# A minibinder's β-sheet against a Bradyrhizobium stress responsive protein

The starting design was an 88-residue minibinder that laid its β-sheet against a helical surface of a stress responsive protein from Bradyrhizobium, with its last residue tucked between the target's helices and strands.

Target sequence: MFLHVVMMQFNRDADAQFHQRVQHYCARIKSECDGVAGYDFQPNLASRSDGLDHAVIGAFADSAAHDRYQVSSAHQEMKAYMASFIERLVVCDSEIQTFS

Starting binder: SSLPVYLWFRIRDGREVVVVYVVLNGKEAPFEMPADDPEAIDDVIEEIKEEFPDISEEDLEEIREFIREFLKSGGKEASNGNYAFVEW

Predicted complex (target, then binder):
Amino acid sequence: MFLHVVMMQFNRDADAQFHQRVQHYCARIKSECDGVAGYDFQPNLASRSDGLDHAVIGAFADSAAHDRYQVSSAHQEMKAYMASFIERLVVCDSEIQTFS
Amino acid sequence: SSLPVYLWFRIRDGREVVVVYVVLNGKEAPFEMPADDPEAIDDVIEEIKEEFPDISEEDLEEIREFIREFLKSGGKEASNGNYAFVEW
């Protein structure tokens, strides 16, 4: 499984409407991209967040599914919308195995 | 606009690479090159040409310039239509 985590800091223009629009894009990605096990936009619940107070969290079947998502129209439109709100981001991409 | 090409960084075997993702005439393929070696651009261009034999020399030169600018900016430059920095 390929895990894609994007921790983000936004400017003060990011209001409730912004969060709602981002949730709409998350739903589009889950609907339009193949091999997506999960894709969410959530608050960072850690206090040691370095000001990165939200995250996009995506889980993909494999690296190829992540690559197709990267070039998908849903993701490109999501990025285009979010670009003027993002002050800083950090990405963690890793291949993981399921723990039981 | 011209051909879509997407560029992003990835770690491969402990080394940073640039993914070069080419989409042309309904076909798409990933390529990789070392991020720390701009002379590898010619090698990846040759790989693209082998995989996409119908690609024009003009398009290959555009891809070459996109990779060059992407490396120079540290991956911060956004595409105008055919190159998309995948910052995330």
């Amino acid at each position: 499984m390929f895990l894609h985590v994007v921790m983000m800091q936004f400017n003060r223009d990011a209001d409730a409407q912004f969060h709602q629009r981002v949730q709409h894009y998350c739903a589009r990605i889950k609907s339009e991209c193949d091999g997506v096990a999960g894709y969410d936009f959530q608050p960072n619940l850690a206090s040691r967040s370095d000001g990165l107070d939200h995250a996009v969290i995506g889980a993909f079947a494999d690296s190829a599914a992540h690559d197709r998502y990267q070039v998908s129209s849903a993701h490109q439109e999501m990025k285009a919308y979010m670009a003027s709100f993002i002050e800083r981001l950090v990405v963690c991409d890793s291949e993981i195995q399921t723990f039981s | 606009s011209s051909l879509p090409v997407y560029l992003w960084f990835r770690i491969r075997d402990g080394r940073e690479v640039v993914v070069v993702y080419v989409v042309l005439n309904g076909k798409e393929a990933p390529f990789e090159m070392p991020a720390d070696d701009p002379e590898a651009i010619d090698d990846v261009i040759e790989e693209i040409k082998e995989e996409f034999p119908d690609i024009s020399e003009e398009d290959l030169e555009e891809i070459r310039e996109f990779i060059r600018e992407f490396l120079k900016s540290g991956g911060k430059e956004a595409s105008n239509g055919n190159y998309a920095f995948v910052e995330w």

On the binder's first strand, Y6 rested on target V71 and Q76, W8 lay against target D67, Q70 and V71, and R10 formed a salt bridge with D67. Binder Y21, on the second strand, also covered D67 and V71, while binder V86, on the fourth, met Q70. The terminal W88 sat among target V6, M8, V56, M78, K79, M82, I86 and L89 and made a backbone hydrogen bond to target H75.

All structures and effects on binding described here were computed, not measured. Each variant was made from, and compared with, the best design up to that point, called the baseline.

## The terminal pocket and the face of the sheet

The first variant, R10H with W88Y, was predicted to impair binding. It could not be placed reliably on the target, so its contacts were unknown. Histidine is shorter than arginine and mostly uncharged, making it a doubtful partner for target D67, and tyrosine would probably fill the hydrophobic pocket less fully than tryptophan. Either change could have been responsible, and neither was kept.

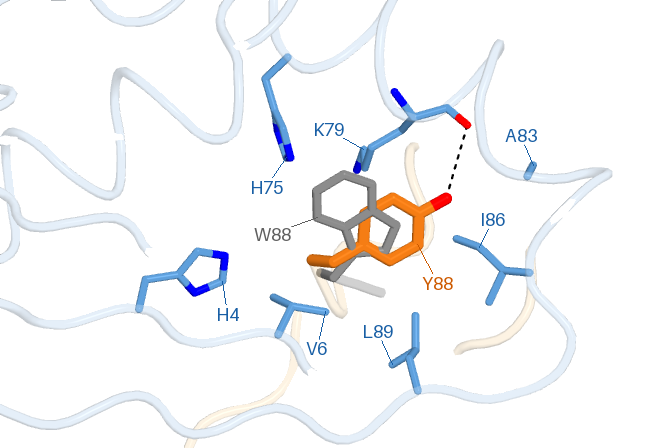
Binder W88Y is shown with target H4, V6, H75, K79, A83, I86 and L89, with the old side chain gray, the new one orange and the target's residues blue. Throughout, dashed lines are the polar contacts of just the one model drawn; the text follows the consensus of the predictions, so the two can differ.

Y6F with F85Y left predicted binding about the same. Binder F6 rested on target V71 and Q76 just as the tyrosine had, suggesting that the hydroxyl contributed little. Binder position 85 only grazed target K79 with either ring. The starting design remained the baseline.

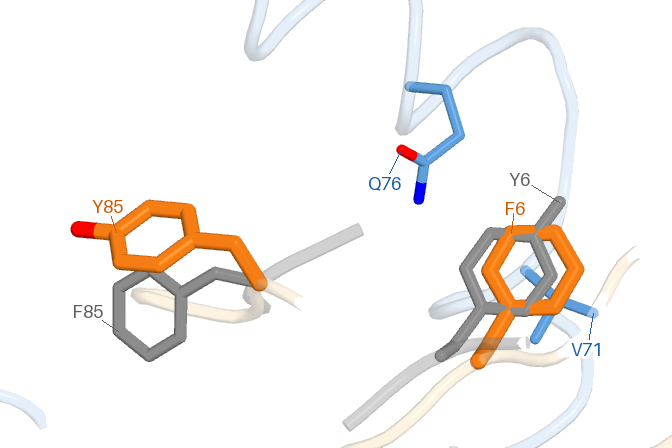
Binder changes Y6F and F85Y are shown with target V71 and Q76.

Pairing Y6E with F85Y gave a predicted loss, and no dependable model of the complex emerged. This variant differed from the previous one only at binder position 6, so glutamate served less well there than phenylalanine. A carboxylate was presumably a poor cover for the nonpolar side chain of target V71.

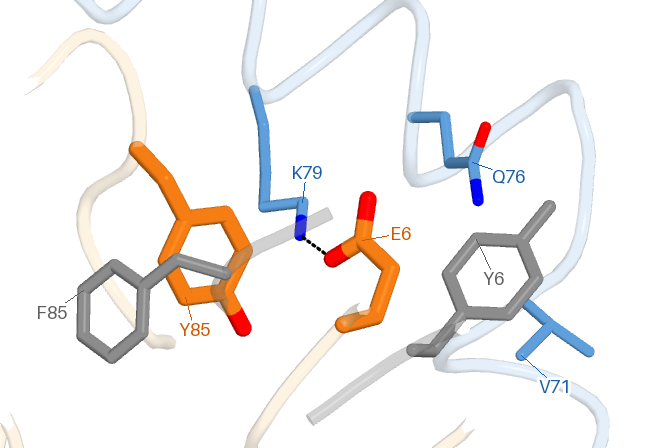
Binder changes Y6E and F85Y appear with target V71, Q76 and K79.

Y6L with R10K was predicted to destabilize the complex. The binder's position was again uncertain. Leucine is hydrophobic but lacks the flat ring that had lain on target V71 and Q76, and lysine keeps the charge facing target D67 but lacks arginine's broad guanidinium group. Shape may therefore have mattered at either site.

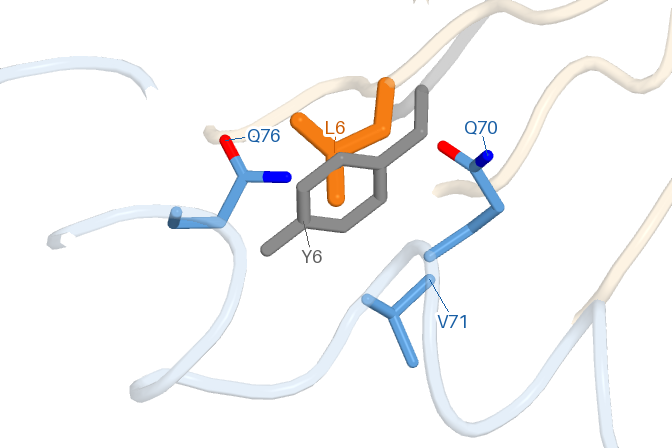
Binder Y6L is drawn beside target Q70, V71 and Q76.

A predicted loss followed from Y21D with F85Y, which yielded no trustworthy binding geometry. Binder Y21 had covered target D67 and V71, so aspartate would have removed that cover and brought a negative charge near D67. This made Y21D the likelier cause, although it was never tried alone. The baseline was still the starting design.

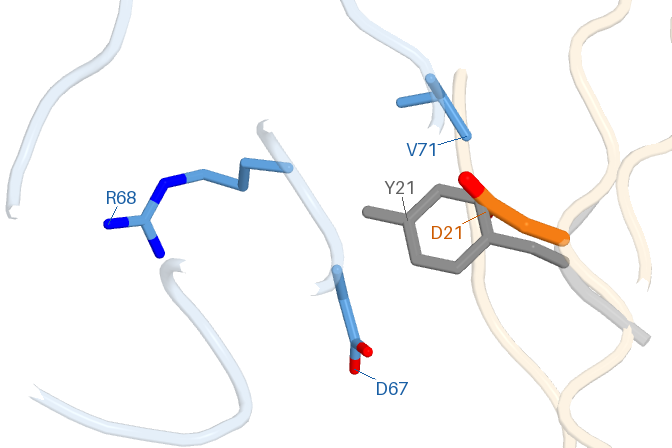
Binder Y21D is shown with target D67, R68 and V71.

## Around the margins of the contact face

V23I, on the binder's second strand, and A78G, in a loop, were together predicted to improve binding. Neither position held a consistent contact with the target before or after in this comparison, so the contacts did not explain the gain. Isoleucine adds nonpolar bulk and glycine frees the backbone, but their effects were not separated. Both changes entered the baseline.

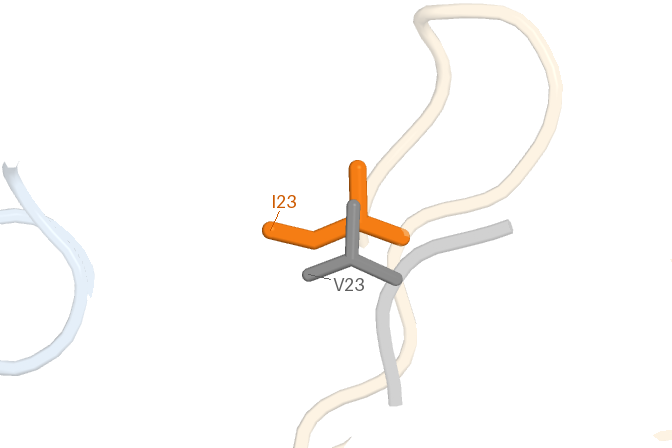
Binder V23I is shown with no target residue close enough to draw.

P4D, alone on the binder's first strand, produced a predicted gain and was carried forward. Neither proline nor aspartate engaged the target steadily. Proline restricts the backbone and lacks the amide hydrogen used in strand pairing, so replacing it may have helped the strand that carried Y6, W8 and R10. An effect of the added charge was also possible.

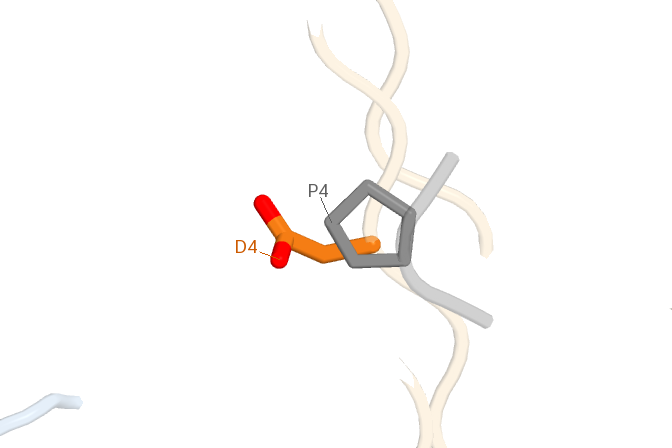
Binder P4D is shown without target residues, as none lay near enough.

## The first strand and its neighbors along the target helices

R10K with E87Q was predicted to impair binding. Binder K10 kept the salt bridge to target D67, touched target F2 and hydrogen-bonded to target S63, including its backbone. Binder E87 had brushed target L89 and V91, whereas Q87 brushed Q70, V91 and D93. The added lysine contacts thus did not make a better design, and the cause of the loss was unclear.

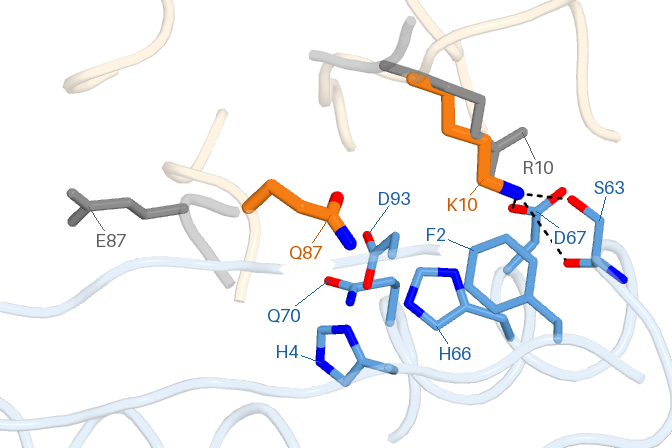
Binder changes R10K and E87Q appear with target F2, H4, S63, H66, D67, Q70 and D93.

Combining R10K with E28V brought a large predicted loss. Lysine again paired with target D67 and hydrogen-bonded to S63, while binder V28 gave up the light touch that E28 had made on target R68. Binder Y21 also came off target D67, and binder I23 lost a contact with target V71 seen in the current baseline. The sheet may have shifted, perhaps for want of a weak attraction to R68, but either change could have contributed. Neither lysine variant was kept.

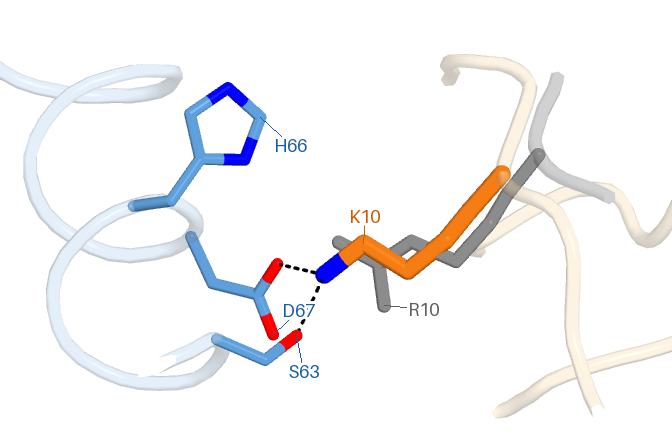
Binder R10K is drawn with target S63, H66 and D67.

Y6F with K72R was predicted to stabilize the complex, and the pair joined the baseline. Binder F6 preserved the packing on target V71 and Q76, and position 72, in the binder's second helix, had no lasting target contact as either residue. Y6F had earlier been part of a neutral pair, so the gain could not simply be assigned to losing the hydroxyl. The contacts left it unexplained.

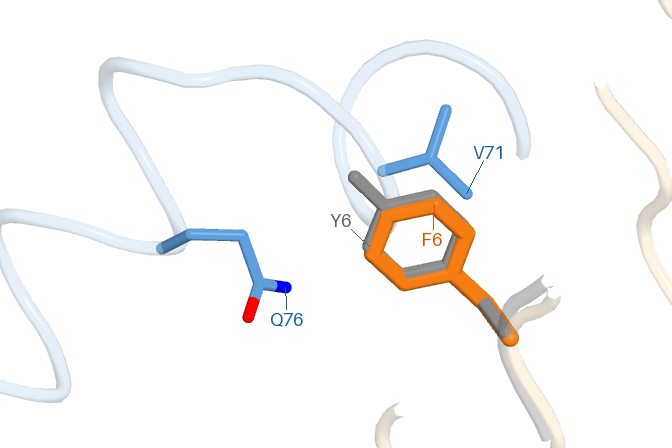
Binder Y6F is shown beside target V71 and Q76.

The next variant, F6M with E87D, gave a predicted loss. Methionine still reached target V71 and Q76, but binder I23 lost its contact with V71. Binder E87, which in this baseline lay against target L89, became an aspartate that formed a salt bridge with target K79 instead. The new ion pair apparently did not make up for the lost packing or for a flexible chain in place of the ring.

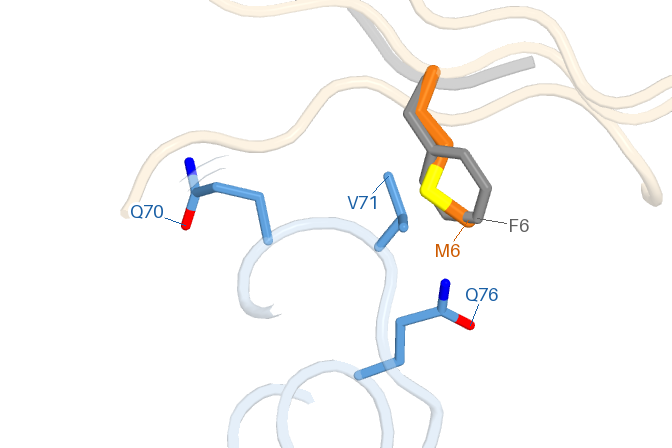
Binder F6M appears with target Q70, V71 and Q76.

W8S with V86L was predicted to impair binding severely. Binder W8 had spanned target D67, Q70 and V71, whereas serine made no steady contact. Binder L86 settled against Q70, which valine had only skimmed in this baseline. Elsewhere, binder R10 gained a salt bridge with target D93, but binder E77 lost its bridge to target K79 and binder E87 left target L89. Removing the large indole plausibly opened a gap that the leucine could not offset.

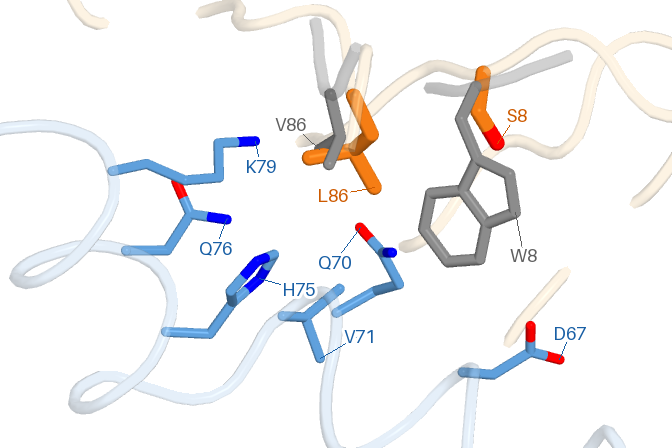
Binder changes V86L and W8S are shown with target D67, Q70, V71, H75, Q76 and K79.

A large predicted loss came from F6D with R10A. Binder D6 left target V71 and scarcely reached Q76, while A10 had no salt bridge and only faint contact with target S63, H66 and D67. Binder Y21, I23 and E77 lost their respective contacts with target D67, V71 and K79. Binder W8 gained a hydrogen bond to D67, and binder I11 gained packing on target F2 and a backbone hydrogen bond to S63. These seemed to reflect a less favorable seating of the sheet, and the baseline stood.

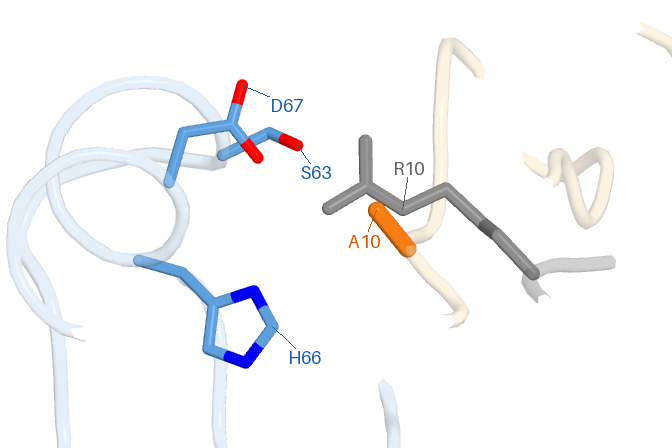
Binder R10A is drawn with target S63, H66 and D67.

## From the rim to the patch around target D67

E58K with A84K was predicted to improve binding, and both changes were kept. Position 58, in the binder's second helix, had no persistent target contact, and position 84, on its fourth strand, only grazed target Q76 before and after. The pair made the binder's net charge less negative, which might have helped at longer range, but no direct contact accounted for the gain.

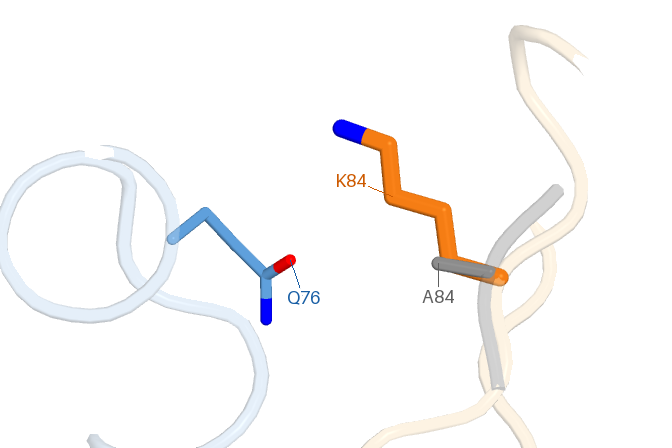
Binder A84K is shown next to target Q76.

On its own, W8N was predicted to destabilize the complex greatly. The variant had no reliable placement on the target. Because nothing else changed, it isolated the importance of binder W8 as the serine variant could not. Both results fitted a need for a broad side chain across target D67, Q70 and V71, which a small polar residue could not supply.

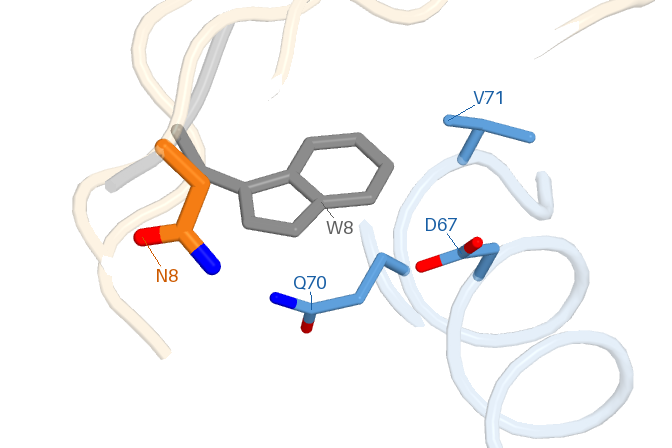
Binder W8N appears with target D67, Q70 and V71.

R10Q with P30E led to a large predicted loss and was not kept. The complex could not be modelled with confidence. Glutamine removed the positive charge that had paired with target D67, and glutamate added a negative one on the binder's third strand, where P30 had lightly touched that same aspartate. Both could have worsened the charge match, though their shares were unknown.

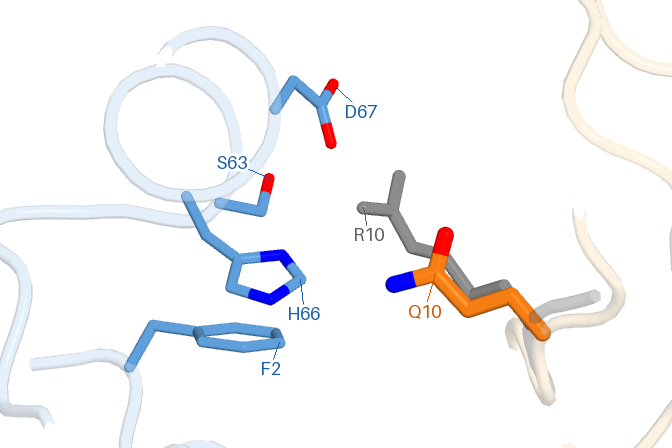
Binder R10Q, laid onto the earlier design's pose, is shown with target F2, S63, H66 and D67.

## The interface as a whole

The best design carried P4D, Y6F, V23I, E58K, K72R, A78G and A84K. It showed a large predicted gain over the start, and its interface was modelled with confidence.

Final binder: SSLDVFLWFRIRDGREVVVVYVILNGKEAPFEMPADDPEAIDDVIEEIKEEFPDISEKDLEEIREFIREFLRSGGKEGSNGNYKFVEW

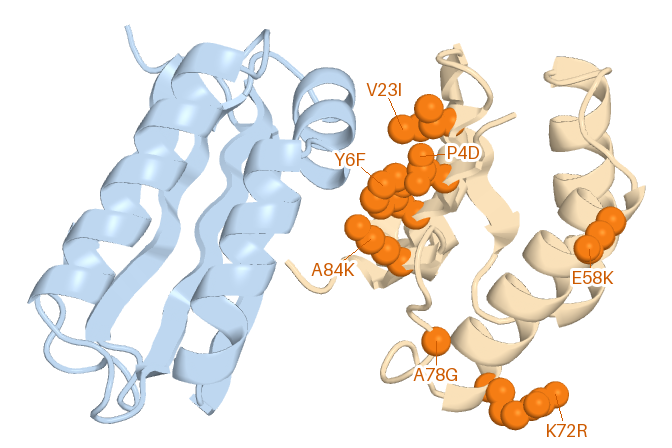
The whole final complex is shown with the target pale blue, the binder pale orange and the side chains that differ from the start as orange spheres.

Binder positions 6, 8, 10, 21 and 88 carried the final interface. The predictions favored an aromatic surface around target V71: phenylalanine or tyrosine at 6, tyrosine at 21 and, on the most direct evidence, tryptophan at 8. They also favored arginine at 10 opposite target D67, and tryptophan at 88 in the pocket lined by target V6, M8, V56, M78, K79, M82 and L89. The preferences at 10, 21 and 88 rested on paired changes and were less certain.

The changes to avoid, by these predictions, were small polar residues at 8, acidic residues facing target V71 or D67, and even mild-looking replacements such as leucine or methionine at 6 and lysine at 10, which appeared only in losing variants. Every predicted gain kept the aromatic residues and the arginine in the contact face while changing positions with little or no direct contact with the target.